# A two-helix minibinder against an Emdodecavirus tail fiber assembly protein

A threonine sat at the heart of this site, a small polar residue at the end of a helix, among tyrosines, phenylalanines and isoleucines. It belonged to our target, the tail fiber assembly protein of Emdodecavirus, which we approached with a 64-residue minibinder. Every structure and binding outcome here came from computer prediction, with nothing measured.

The target sequence: MIIYNYHPETKILIGADEADESPLEPGVYLIPAHATTIEPPEPLDGKYIVFLGNEWGYAEVPQTPPAPPVYVPPLPGEVTSVSARQFKLQLYYTGILEIVNGWAQTQPVPVQLAYEYSSTFVKNDPMMRQGFTDLGFTEEQMDDFFNAAALL

The starting binder: GDDDENLSDAEYKKLLNEWFKAMRRLRRRQKKERMSPEELEAWRRRNERLIRRFRRALKRRLAQ

Predicted starting complex, target first:
């Protein structure tokens, strides 16, 4: 199934991808956040293709977008997500992988599946934030954890 | 004295902060050069006592 990813803040079309069919539920496709099955229109020179919520539209290419409120590019070294490999290796090298694995098994099934099968762990995901809050991490400590994991 | 063996929230947070200080030192070194899996294991062994203390404290916290 073809899906179309768009930027979470600007809504600009990033590209096409193929959604994975659920191995547990045939005919059910796994649609990531900030993606749609709605086909975008043809590109126009000098314009971006922008997702408007239920449809695509066009926007002008900004010459010098200043806009921290509209889009803030990540600072050098700022991390918003890591791979599952990086996240679990960080847990391993810092010595808590076994405990976190056991904790995940006590969580609701959607949390268990996300922990076990996600390929990418997103720092600002509400499920992720709740997990760090349960461990007593501050927001700065969560940032530090992800920044360290990104170097693995 | 006090025979309470339960880890207070303040004591847990102190261990958590020490564990994070060790992680920040690791990250600083990794920024300068990529560490091999063998070097990462060596770092883990050098910090074994801190990791063990924090792991025990974390296990108690999550069991509550």
């Amino acid at each position: 199934m073809i899906i179309y990813n768009y930027h979470p803040e600007t809504k600009i079309l990033i590209g096409a991808d193929e959604a994975d069919e659920s191995p547990l539920e045939p005919g059910v496709y796994l649609i990531p956040a900030h993606a749609t099955t709605i086909e975008p229109p043809e590109p126009l020179d000098g314009k971006y293709i922008v997702f408007l919520g239920n449809e695509w539209g066009y926007a002008e290419v900004p010459q010098t977008p200043p806009a921290p409120p509209v889009y803030v590019p990540p600072l050098p070294g700022e991390v918003t997500s890591v791979s599952a490999r990086q996240f679990k290796l960080q847990l391993y090298y810092t010595g808590i992988l076994e405990i976190v694995n056991g904790w995940a098994q006590t969580q609701p099934v959607p949390v268990q599946l996300a922990y076990e099968y996600s390929s990418t762990f997103v720092k600002n995901d509400p499920m992720m934030r709740q997990g760090f809050t349960d461990l007593g991490f501050t927001e700065e400590q969560m940032d530090d954890f992800f920044n360290a994991a990104a170097l693995l | 004295g006090d025979d309470d063996e339960n880890l207070s929230d303040a004591e847990y947070k102190k261990l958590l902060n020490e564990w994070f200080k060790a992680m920040r030192r690791l990250r600083r070194r990794q920024k300068k050069e990529r560490m091999s899996p063998e070097e990462l294991e060596a770092w883990r062994r050098r910090n074994e006592r801190l990791i063990r203390r924090f792991r025990r404290a974390l296990k108690r916290r999550l069991a509550q």

That threonine was Thr94. Both binder helices reached it, the first through Trp19 and Met23, the second through Ile51. On one side lay the target's Tyr92 and Tyr93, and on the other its Ile96, Leu135 and Phe137. Each trial was compared with the parent sequence, the best design up to that point.

## The hydrophobic centre and its polar edges

Trial 1 changed the binder's tyrosine 12 to leucine and arginine 44 to tyrosine, giving a far poorer predicted binder. Tyr12 had hydrogen bonded to the backbone of the target's Leu135, and Arg44 to that of Tyr92. Leucine cannot make such a bond and tyrosine lacks arginine's flexible reach, but the variant could not be placed reliably, so the cause stayed uncertain.

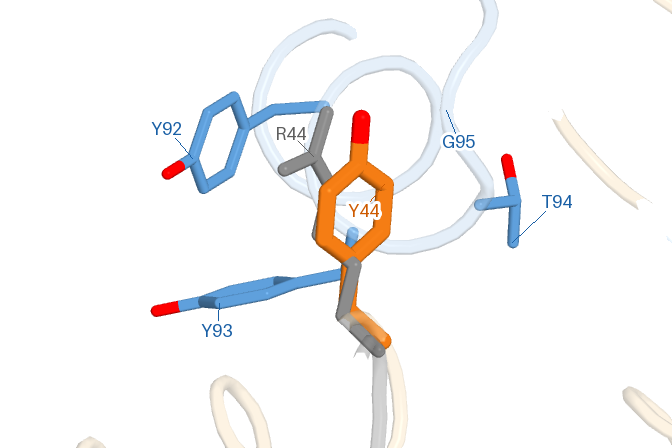
Arginine 44 to tyrosine, overlaid on the parent's pose near target Tyr92 and Tyr93, with the old side chain gray, the new one orange and target residues blue. Only one of the repeated predictions is pictured each time, with dashes for its possible hydrogen bonds; the description keeps to bonds found in a majority of the models.

In trial 2, phenylalanine 54 to methionine made a better predicted binder and was kept. The ring had packed against the target's Ile96, which methionine only grazed. The binder's Arg61 gained a hydrogen bond to the target's Leu135 backbone, while its Arg27 lost a salt bridge to Asp144. Perhaps a flexible side chain let the helix settle more comfortably.

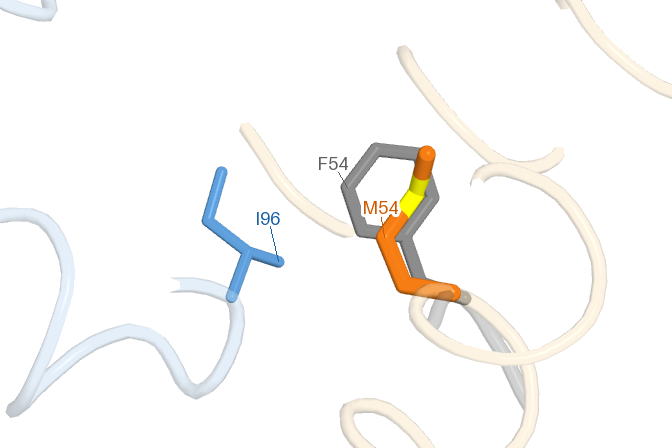
Phenylalanine 54 to methionine, beside target Ile96.

Trial 3, methionine 23 to isoleucine, yielded a better predicted binder and the next parent sequence. Methionine had reached the target's Thr94, Phe145 and Ala148, whereas the shorter, branched isoleucine rested only on Thr94. The contacts did not explain the gain.

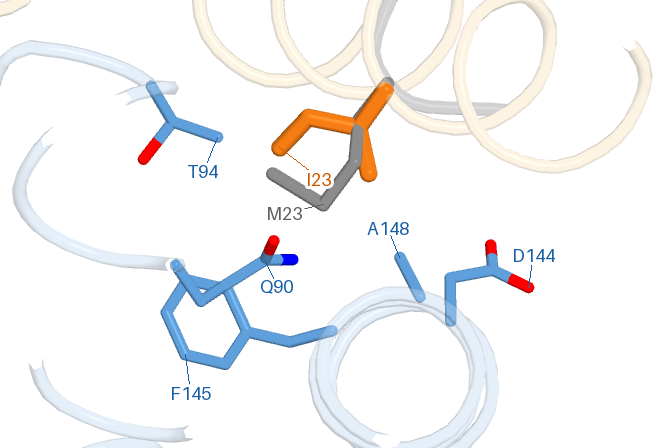
Methionine 23 to isoleucine, near target Thr94, Phe145 and Ala148.

Trial 4 combined leucine 16 to tyrosine, arginine 44 to serine and arginine 55 to lysine, and was a far poorer predicted binder. No dependable complex emerged. Tyrosine may have crowded the target's Phe137 and Gln141, where Leu16 had packed, and serine was probably too short to reach Tyr92. The substitution at 55 also altered a hydrogen bond donor to the target's Gly95.

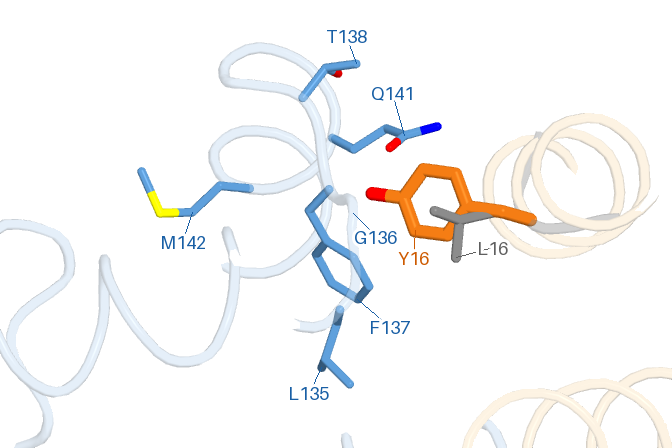
Leucine 16 to tyrosine, overlaid on the parent's pose near target Phe137 and Gln141.

With tyrosine 12 to phenylalanine, trial 5 produced a poorer predicted binder. Removing just the hydroxyl cost the hydrogen bond to the target's Leu135 backbone, and the ring scarcely met that residue. The binder's Arg61 also lost its bond to the target's Asp134. The hydroxyl apparently helped secure this end of the interface.

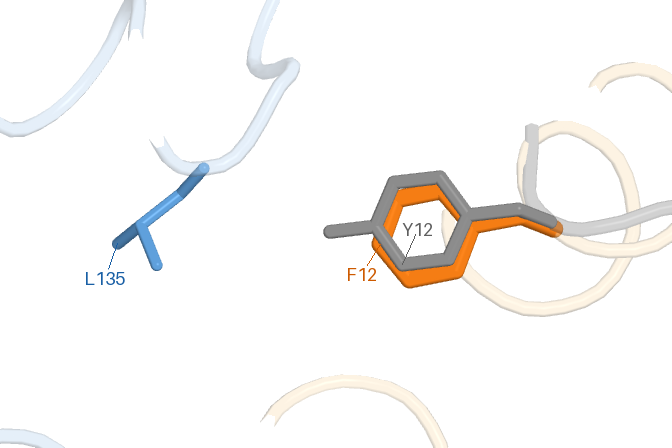
Tyrosine 12 to phenylalanine, beside target Leu135.

Trial 6 paired leucine 16 to alanine with arginine 27 to threonine. This was a better predicted binder, and both were carried forward. Ala16 kept the target's Phe137 but released Gln141, and Thr27 only skimmed Asn147, Ala148 and Leu151, where arginine had packed. The binder's Tyr12 and Met54 now reached Phe137, suggesting that less bulk allowed a closer fit, though neither substitution was tested alone.

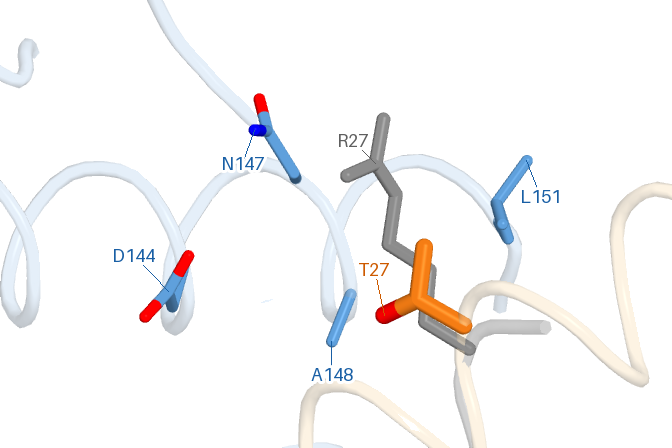
Arginine 27 to threonine, facing target Asp144, Asn147, Ala148 and Leu151.

Lysine 13 to glutamine, in trial 7, gave an equally good predicted binder, and the parent sequence stayed. Glutamine hydrogen bonded to the backbone of the target's Gly136, which lysine had only brushed, but the binder's Tyr12 stopped packing on Leu135. The gain and loss may have cancelled.

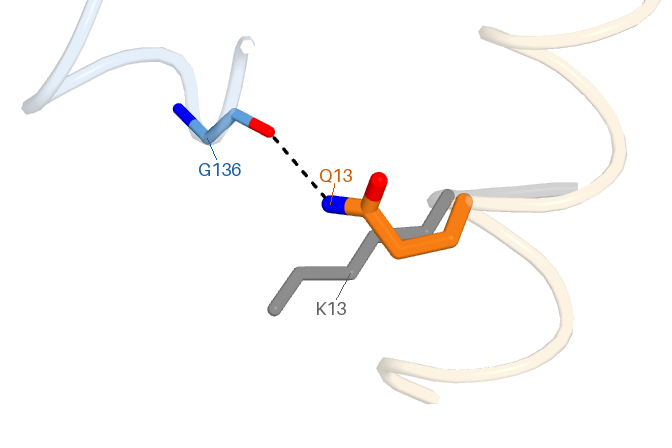
Lysine 13 to glutamine, beside target Gly136.

## The tyrosine pair and the neighbouring loop

Trial 8 changed asparagine 6 to aspartate, glutamate 18 to lysine and arginine 44 to histidine, and the result was a poorer predicted binder. Positions 6 and 18 made no lasting target contact before or after. His44 bonded to the target's Tyr93 backbone instead of Tyr92 and lost arginine's packing against both tyrosines. That made it the likeliest cause, although the distant charge changes could have contributed.

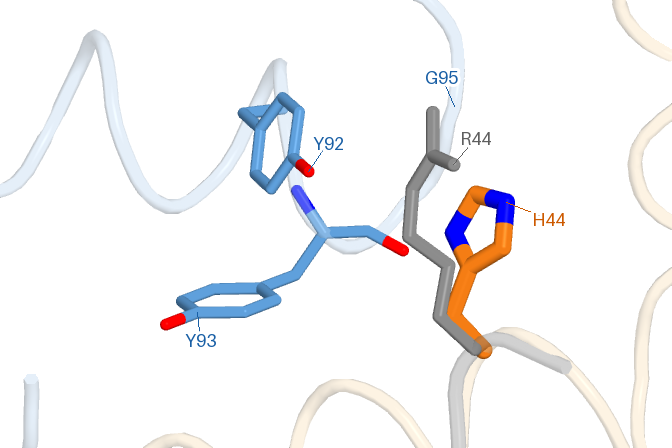
Arginine 44 to histidine, near target Tyr92, Tyr93 and Gly95.

In trial 9, lysine 59 to arginine left a comparable predicted binder and was not adopted. Either side chain lay against the target's Ile99, presumably using the hydrocarbon stem they share.

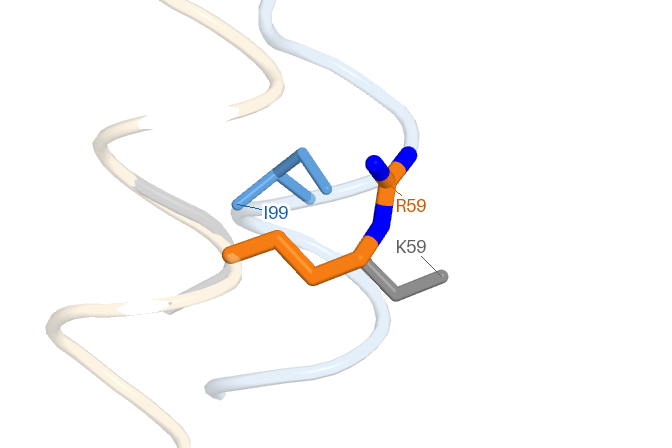
Lysine 59 to arginine beside target Ile99, with the old binder overlaid on the new pose.

Trial 10, arginine 34 to tryptophan with glutamate 41 to valine, gave a poorer predicted binder. Arg34, in the binder's loop, had hydrogen bonded to the target's Leu151 backbone, whereas tryptophan found no stable partner. Glu41 had bonded to the target's Tyr92 and packed on both tyrosines, but valine only grazed Tyr93. Long polar side chains seemed to suit this edge better than hydrophobic ones.

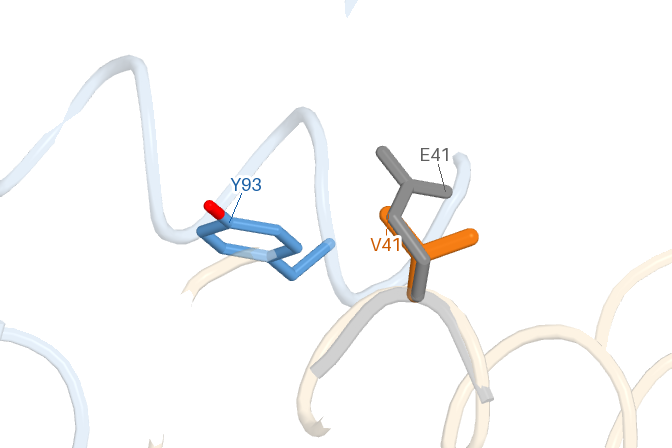
Glutamate 41 to valine near target Tyr93, with the old binder overlaid on the new pose.

Proline 37 to threonine, in trial 11, made neither a better nor a poorer predicted binder and was left behind. Both residues lay at the fringe of the target's Tyr93, with little contact to gain or lose.

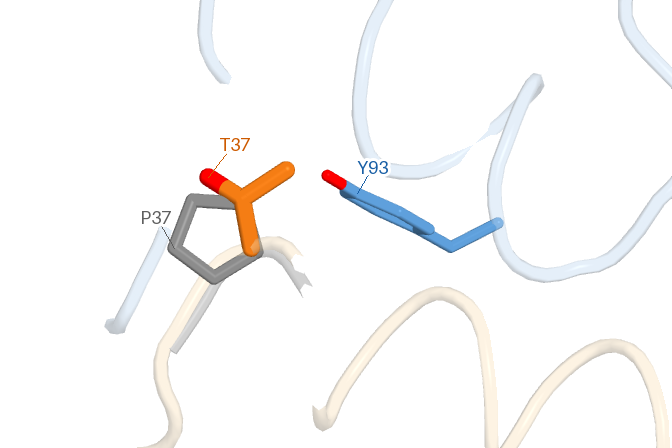
Proline 37 to threonine, near target Tyr93.

Trial 12 brought together leucine 40 to alanine, glutamate 41 to glutamine and arginine 55 to lysine, for a far poorer predicted binder. Ala40 no longer reached the target's Leu152, Gln41 lost Tyr92, and Lys55 packed on Gly95 and Ile99 without arginine's hydrogen bond to Gly95. The binder's Arg34 also came near the target's Arg85, a potentially repulsive pairing.

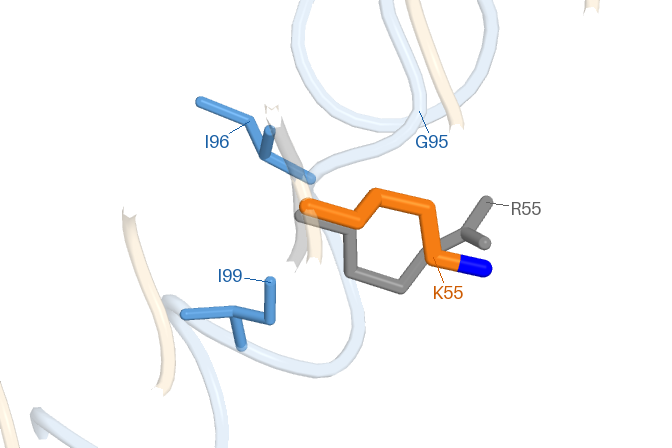
Arginine 55 to lysine, near target Gly95, Ile96 and Ile99.

Trial 13 tested arginine 55 to lysine alone and returned a similar predicted binder, so the parent sequence stood. Lysine packed on the target's Gly95, giving up the hydrogen bond there and the contact with Ile99. Since that cost little, the previous decline probably involved position 40, position 41 or both.

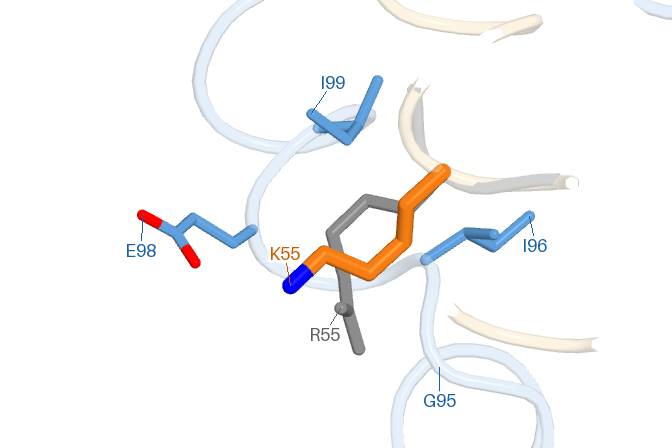
Arginine 55 to lysine, with target Gly95, Ile96, Glu98 and Ile99.

## Around Thr94, Leu135 and Phe137

Trial 14 changed tryptophan 19 to tyrosine, isoleucine 51 to glutamine and arginine 61 to tryptophan. The variant was a better predicted binder and became the parent sequence. Tyr19 gave up the target's Phe137 and Phe145 but kept the bond to the Thr94 backbone and added one to its side chain. Gln51 preserved isoleucine's packing while bonding to the target's Tyr93 backbone. Trp61 lost the bond to the target's Leu135, kept that to Asp134, and lay across Leu135 and Gly136. Combining packing with hydrogen bonding plausibly suited this partly polar surface, but the credit could not be divided.

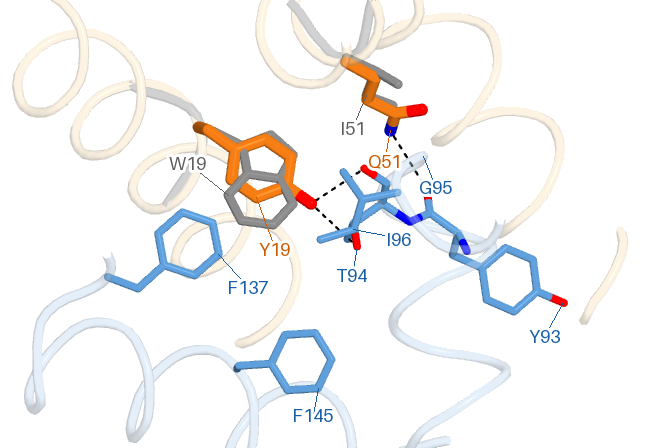
Tryptophan 19 to tyrosine and isoleucine 51 to glutamine, near target Tyr93, Thr94, Gly95 and Ile96.

A far poorer predicted binder came from trial 15, with alanine 16 to leucine, tyrosine 19 to methionine and arginine 24 to tyrosine. Leu16 regained the target's Gln141, but Met19 lost the hydrogen bonds to Thr94 and the packing on Ile96. Neutral Tyr24 could not replace arginine's salt bridge to the target's Asp144. Either polar loss, or the restored bulk, could have mattered.

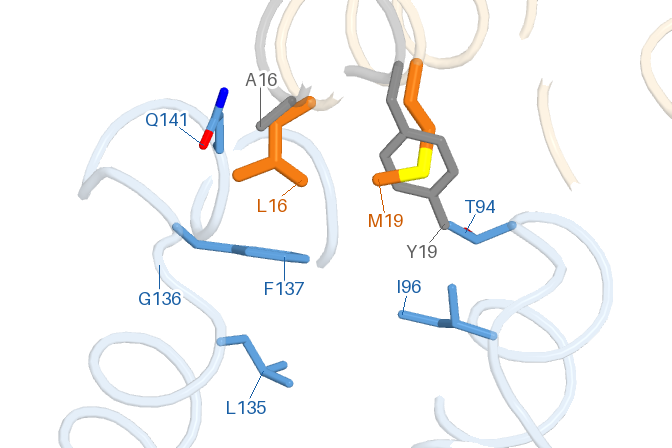
Alanine 16 to leucine and tyrosine 19 to methionine, near target Thr94, Ile96, Phe137 and Gln141.

In trial 16, isoleucine 23 to serine, lysine 31 to leucine and tryptophan 61 to tyrosine made a far poorer predicted binder, whose placement was too uncertain to interpret. Serine removed hydrophobic bulk beside the target's Thr94, and tyrosine may not have reproduced tryptophan's bond to Asp134. Lys31 had hardly touched the target's Leu151, making it a weaker suspect.

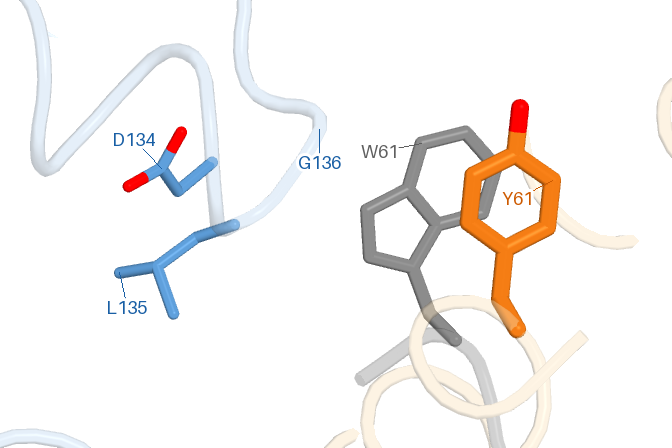
Tryptophan 61 to tyrosine, overlaid on the parent's pose near target Asp134, Leu135 and Gly136.

Trial 17 introduced phenylalanine 20 to tyrosine, arginine 24 to methionine and leucine 40 to aspartate, and proved a far poorer predicted binder. It had no trustworthy pose, so I could only infer why. It added a hydroxyl to the ring that had packed on the target's Phe137 and Gln141, removed the charge paired with Asp144, and put an acid where leucine had met Tyr93 and Leu152.

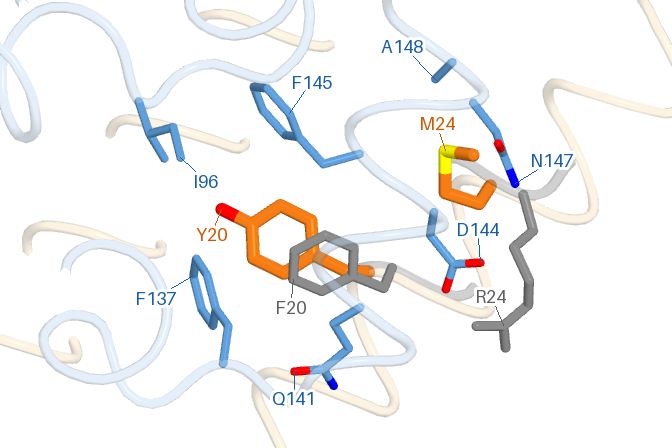
Phenylalanine 20 to tyrosine and arginine 24 to methionine, overlaid on the parent's pose near target Phe137, Gln141 and Asp144.

Leucine 58 to valine, in trial 18, was about as good a predicted binder and was not retained. The shorter side chain kept the target's Ile99 but lost Ile96 and Leu135, so filling this space completely seemed unnecessary.

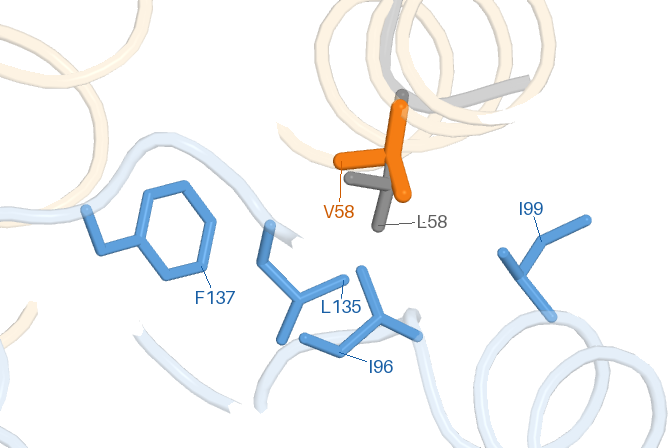
Leucine 58 to valine, near target Ile96, Ile99, Leu135 and Phe137.

## What the target wanted from a binder

The best design came from trial 14 and was a far better predicted binder than the start. It carried the new Ala16, Tyr19, Ile23, Thr27, Gln51, Met54 and Trp61.

Its sequence: GDDDENLSDAEYKKLANEYFKAIRRLTRRQKKERMSPEELEAWRRRNERLQRRMRRALKRWLAQ

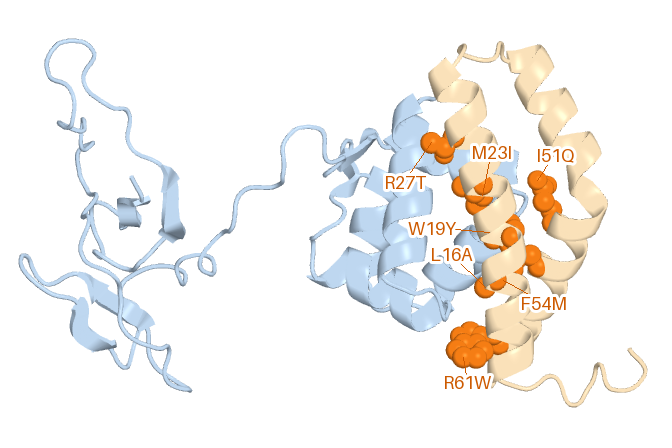
The final complex, with the target pale blue, the binder pale orange and side chains that differ from the start as orange spheres.

The predictions favored hydrophobic side chains of moderate size at the centre, with the binder's Ile23 on the target's Thr94 and its Met54 on Phe137, alongside Phe20 and a small residue at 16. Around them, they favored residues that both packed and hydrogen bonded: Tyr12 and Trp61 near the target's Leu135, Tyr19 at Thr94, and Glu41, Arg44 and Gln51 at Tyr92 and Tyr93. The best design also retained the binder's Arg24 opposite Asp144 and Leu40 against Leu152. Binder positions 13, 37, 55, 58 and 59 tolerated the substitutions tried singly.

The clearest thing to avoid was removing the Tyr12 hydroxyl. On evidence from combined substitutions only, the predictions also argued against bulk at 16, a residue unable to hydrogen bond at 19, loss of the positive charge at 24, and replacing Leu40, Glu41 or Arg44.